Designing a minibinder against DsbE

The target is the cytochrome c biogenesis thiol:disulfide interchange protein DsbE from Acetobacteraceae.

Target sequence: MSPLRRRLLFGVPLAMAAVGGVGFYTILRRMQDNDYNPHTLPSPLIGKHPPTFALPGAPGFQGFSNTDLLSPPKPMLVNWFASWCAPCQEEAPMLHKLAASGITIWGIAYEDTPDALAAYLQNFGNPYQRLATDESGLTAINWGVYGVPETYFIDKTGIVRLRYPGALTKEVVQNRLMPLFKQYS

Starting binder: SKEERKELLEIQIGNPEMLIGHSEFKKSQLEEIVKKKNPGYILAKRLIRIHEKLIEIYEEIKEILEKLYAQ

Modelled complex:
């Protein structure tokens, strides 16, 4: 094994483990030293349009681009998810409830494959009117999406007003999303 | 408040849950390379072991966060 191959094979996994360890340590320090301010993690997209992107549709679905989000007819959600994501599965009933109430939800499947995604939709249902794929994960980087699920609220002028990192719960929907739908209606 | 701390911890518990699923998904893709003996299958075996170790780490982090959440 060449020194370069050794660095690539072991360097990447060791770097990933180190990032996980630093992340864990910083979480513990924040819990112990923090003023207990639970404000959501800021996103650089708040007050802006989504970044430039164009994503193909999942098989049998229409994809979308940033230009499709410039002037939605009503406020809407963009939901980043994946078939392999347990918290995404947990939020699926809430997404269905929101869609059944007439809320537009467009999905982006993060680092997923067509077959795994098809099985996910069969098992958990489809709340999405459009469903795009970011199989490489490169579009997620530009959005600042580092994990799933994440839900973005986009107003009628195409401006991001909320980024929620984590599974949508009844409380989150009532306290964080519904007021925005009222405000930006 | 106690409710604000619990909301933050719920978000934090979601991260290792998601990372476990991600590593399991990557591991399943590598297992196909090994089954088919495609070029690089020896290296794929090593990567499978690394993802197994990552899953163990994420599971431990999840357990600790769940204990903090229950308080």

All structures and binding effects described here are computed predictions, not measurements.

1. Q: With the starting binder as the template, what does Q12F do to a helix 1 position that rests against target I27? A: It is predicted to be deleterious, and the template stays. The variant cannot be placed reliably on the target, so its contacts are unknown. Despite the nonpolar neighbour, a rigid ring may fit less easily than a flexible glutamine.

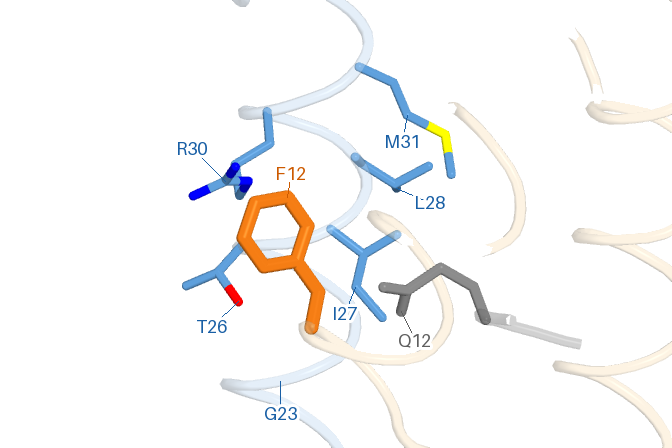
Q12F laid onto the template's pose, with the old side chain gray, the new one orange, and target residues including I27 and M31 blue. Only one of the repeated predictions is pictured each time, with dashes for its possible hydrogen bonds; only those that persist from model to model count as bonds in the text.

2. Q: Binder M18, in helix 1, nestles against target W84, G147 and V148. How does M18Q fare? A: Predicted affinity decreases sharply, and the change is dropped. No dependable binding mode emerges. Glutamine is similar in length to methionine, so the likely cost is putting a polar amide into a largely nonpolar pocket.

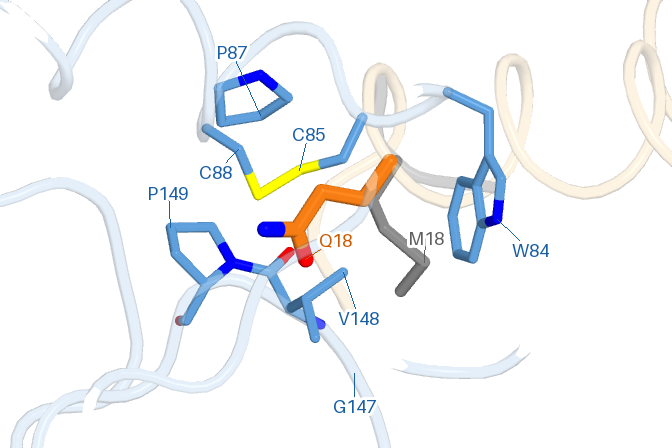
M18Q laid onto the template's pose, near target W84, G147 and V148.

3. Q: What follows from G21F, where the helix 1 glycine only grazes target W84? A: A large predicted loss, so glycine stays. The binder's placement becomes uncertain. Having no side chain may let the helix lie close to W84, whereas a phenyl ring could hold the two surfaces apart.

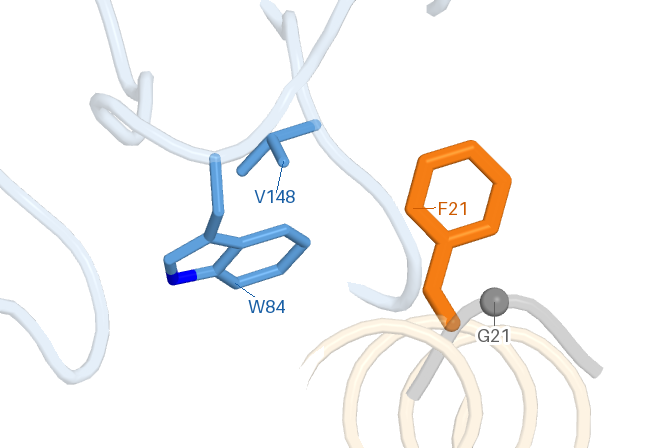
G21F beside target W84 and V148.

4. Q: Binder E17, in helix 1, lies against target P87 and near the like charge of target E90. What is the effect of E17L? A: It ranks worse and is not kept. Leucine still meets P87, but the binder shifts. Removing the repulsion is evidently not enough, perhaps because a nonpolar side chain offers the nearby carboxylate nothing to pair with.

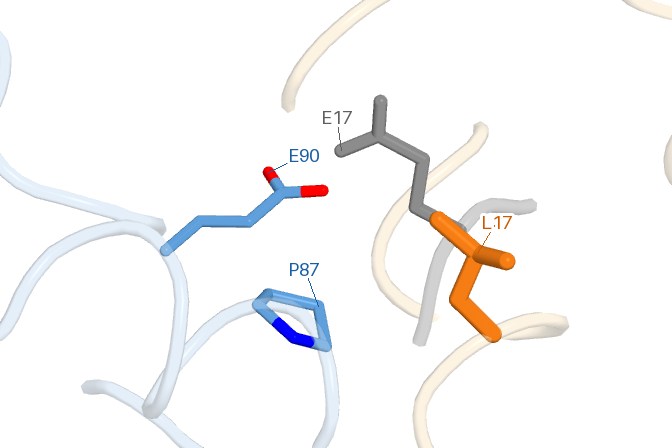
E17L with target P87 and E90.

5. Q: In helix 2, binder R46 brushes target F10. How does R46Q compare with the template? A: It ranks far worse, and arginine remains. The model finds no trustworthy arrangement for the pair. So faint an original contact does not explain so large an effect.

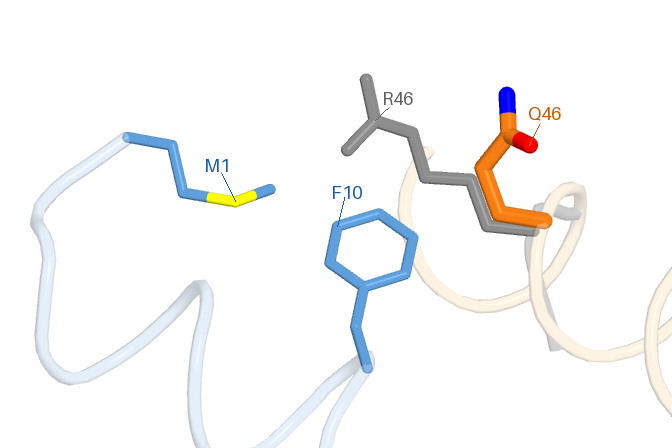
R46Q laid onto the template's pose, near target M1 and F10.

6. Q: Binder G14 and R46 lightly touch target P87 and F10, respectively, while binder I61 sits against target F24. What does G14V+R46Y+I61F do? A: The set is predicted to be strongly deleterious and is discarded. No reliable complex is obtained. Adding a branched side chain and two rings could crowd the interface, but no single change can be blamed.

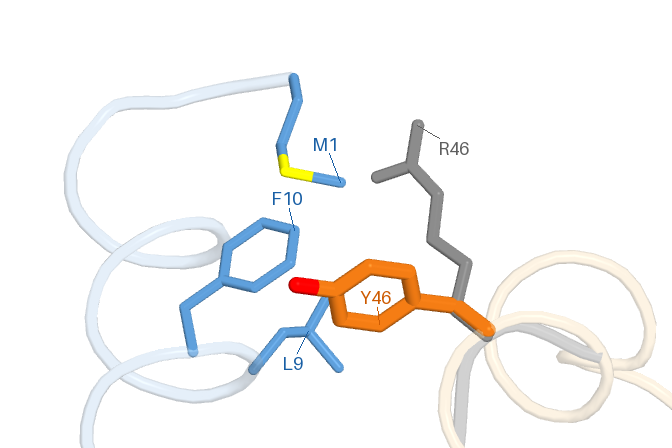
R46Y laid onto the template's pose, near target M1, L9 and F10.

7. Q: What about L43F, at a helix 2 leucine that skims target M1 and L9? A: Predicted affinity decreases, leaving the template as it is. With the variant's position in doubt, the ring has no contacts to interpret. It may be too bulky or the wrong shape for this spot.

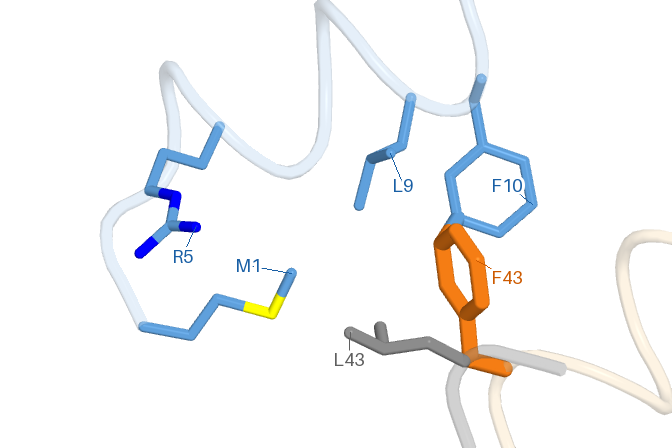
L43F with target M1, R5, L9 and F10.

8. Q: How does L43D fare at that same leucine, next to target M1 and L9? A: It brings a large predicted loss, so leucine stays. Again the binding mode is unresolved. Aspartate is short, charged and a poor helix former. Together, the two variants suggest that this position prefers a medium-sized nonpolar side chain.

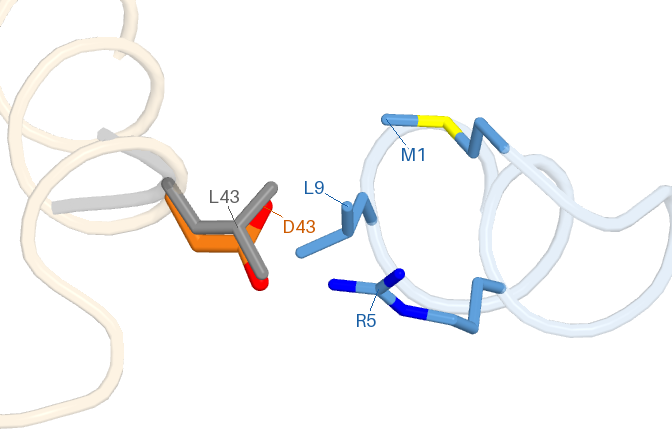
L43D laid onto the template's pose, near target M1, R5 and L9.

9. Q: Binder P16 sits within helix 1 and has no lasting contact with the target. What comes of P16A? A: A predicted gain, and the variant becomes the template. Alanine just reaches target F24, while binder E17 loses its packing against target P87. These contacts hardly explain the gain. More likely, alanine steadies the helix by supplying the backbone hydrogen bond that proline cannot donate.

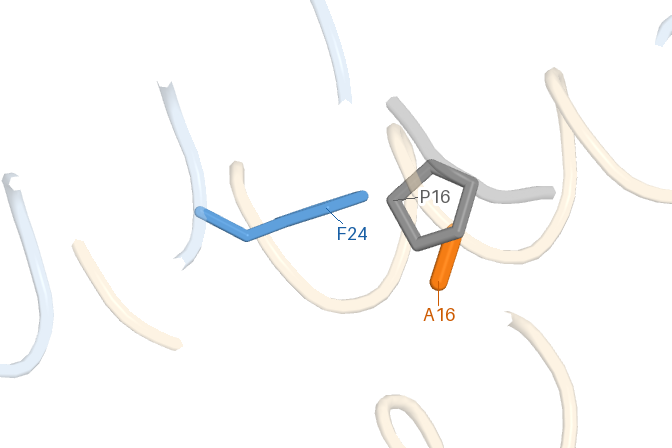
P16A beside target F24.

10. Q: Binder H22, in helix 1, touches target M16 and W84 and hydrogen bonds to target E111. What does H22R do? A: Predicted affinity increases, and the change joins P16A in the template. Arginine leaves M16, stays against W84 and forms a salt bridge with E111, probably the main benefit. Elsewhere, binder E7 gains packing against target Y164, and binder L65 parts from target F24.

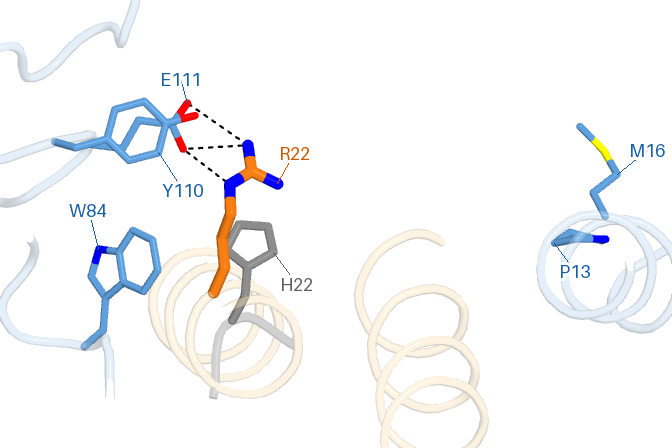
H22R with target M16, W84, Y110 and E111.

11. Q: Binder E4 and E7 both touch target H39. E7 also packs against and hydrogen bonds to target Y164 and forms a salt bridge with target R176, while binder I61 meets target F24. How does E4A+E7W+I61Q rank? A: Far worse, and none of it is kept. The variant has no credible placement. Losing E7's charge pair is one plausible cause and making position 61 polar is another, but this trial cannot separate the three changes.

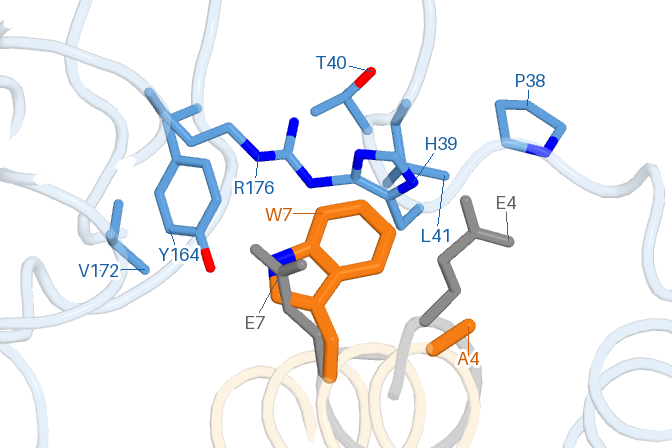
E7W and E4A laid onto the template's pose, near target H39, Y164 and R176.

12. Q: In this template, binder Q12 rests on target F24, binder E17 remains near target E90, and binder I64 has no persistent contact. What is the result of Q12R+E17P+I64L? A: Predicted affinity decreases greatly, and the set is dropped. The complex is too uncertain to read. A proline within helix 1 could distort the binding face, although the other changes may contribute.

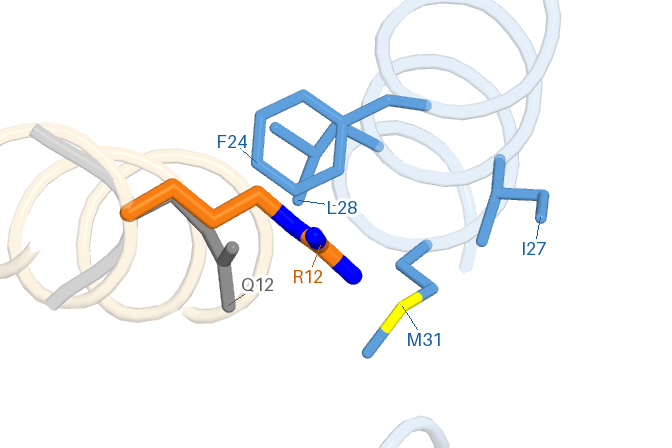
Q12R laid onto the template's pose, near target F24, I27 and M31.

13. Q: Binder S1, in the loop at the start of the chain, makes no regular contact with the target. What does S1E do? A: It is predicted to be deleterious, so serine remains. Glutamate finds no steady partner either, and binder E7 loses its packing against target Y164. That may contribute, but contacts at position 1 do not explain the result.

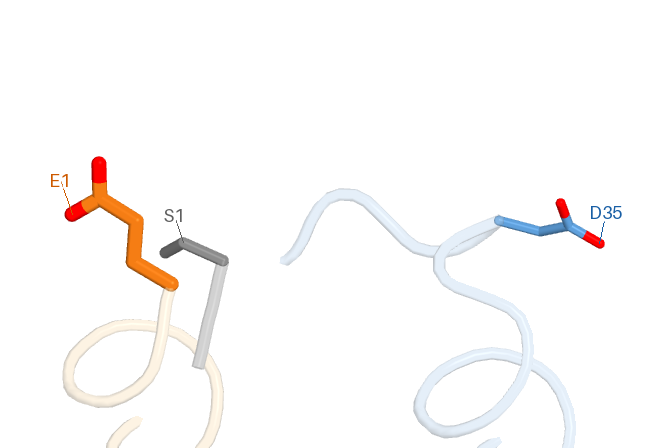
S1E with target D35.

14. Q: Binder R22 lies against target W84 and pairs with target E111. How does R22K compare? A: It ranks worse, and arginine stays. Lysine keeps both interactions and adds a hydrogen bond to target Y110, but the binder moves. Binder F25 gains contact with target D112, while binder E7 and M18 lose their packing against target Y164 and C85, respectively. Arginine's reach and flat tip may seat the whole helix better than charge alone can.

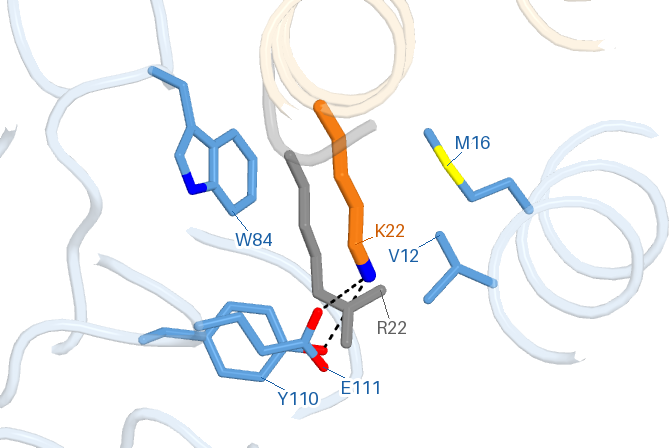
R22K with target W84, Y110 and E111.

15. Q: What happens with L8A, at a helix 1 leucine that leans on target M31? A: The change is predicted to be neutral, and the template keeps leucine. Alanine makes no consistent contact, which suggests that leucine's packing adds little here.

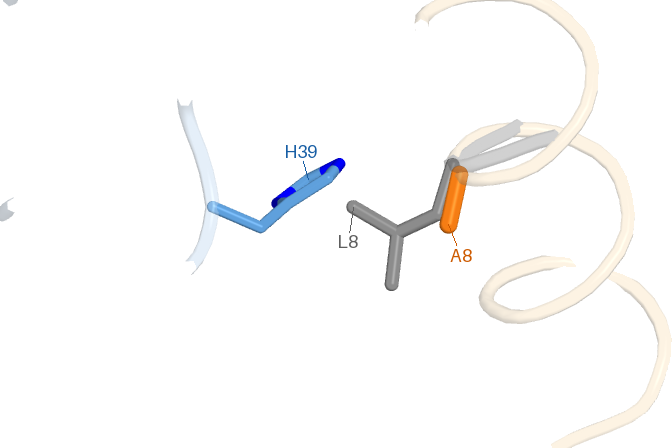
L8A near target H39, with the template laid onto the variant's pose.

16. Q: Binder K2 has no steady target partner, binder L8 touches target M31, and binder E17 faces the like charge of target E90. What does K2E+L8A+E17K do? A: It is predicted to be beneficial, and all three changes enter the template. The binder shifts: its E2 remains free, its A8 meets target Y36, its I11 gains target P38, and its K17 forms a salt bridge with E90. Turning repulsion into attraction, which E17L could not do, is a plausible reason. L8A alone is predicted to be neutral, but neither other change is isolated, so the credit belongs to the set.

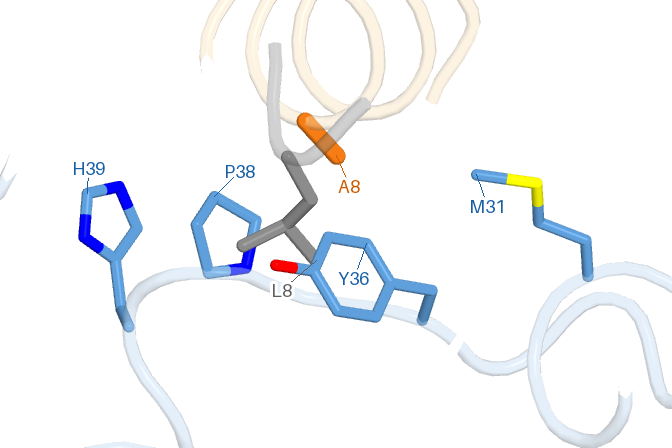
L8A with target M31, Y36, P38 and H39.

17. Q: Binder I33, in helix 1, has no sustained contact with the target. How does I33E fare? A: Predicted affinity is about unchanged, and isoleucine stays. Glutamate makes no sustained contact either, so this position probably lies outside the binding surface.

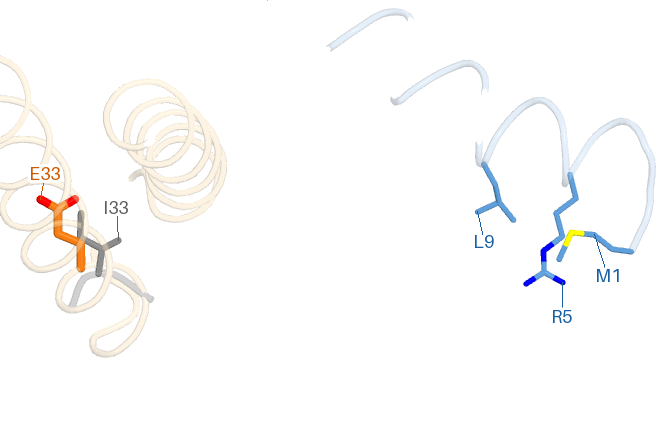
I33E with target M1, R5 and L9.

The best design comes from trial 16 and carries K2E+L8A+P16A+E17K+H22R. It ranks far better than the starting binder, and its interface is predicted with confidence.

Final binder: SEEERKEALEIQIGNAKMLIGRSEFKKSQLEEIVKKKNPGYILAKRLIRIHEKLIEIYEEIKEILEKLYAQ

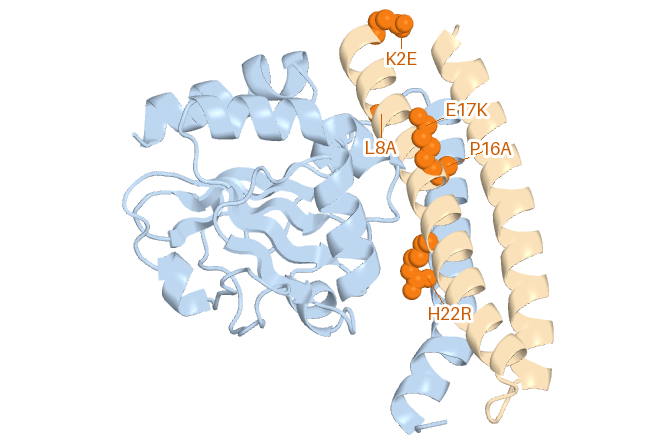
The final complex, with the target pale blue, the binder pale orange, and side chains that differ from the start as orange spheres.

For this target, the predictions favor an interface carried mainly by helix 1 and centred on target W84. Binder M18 supplies a flexible nonpolar side chain among target W84, C85, P87, G147 and V148. Binder F25, never varied here, lays an aromatic ring against target W84, T113 and A116. Between them, position 21 does far better as glycine than as phenylalanine.

Around that patch, the predictions favor complementary charges. Binder R22 pairs with target E111 and outranks both histidine and lysine. Binder K17 pairs with target E90, and binder E7 pairs with target R176 while hydrogen bonding to target Y164, though the support for these two comes from combined changes. Mostly nonpolar packing completes the modelled interface: binder A8 on target Y36, binder L9 on target M31, binder I11 on target P38 and P165, binder Q12 on target I27, and binder L43 on target F10.

The predictions disfavor phenylalanine at binder positions 12, 21 and 43, glutamine at 18 or 46, leucine at 17, aspartate at 43, glutamate at 1, and proline in the middle of helix 1. Positions that only brush the target deserve care, since every change tried at binder G21, L43 and R46 gives a predicted loss.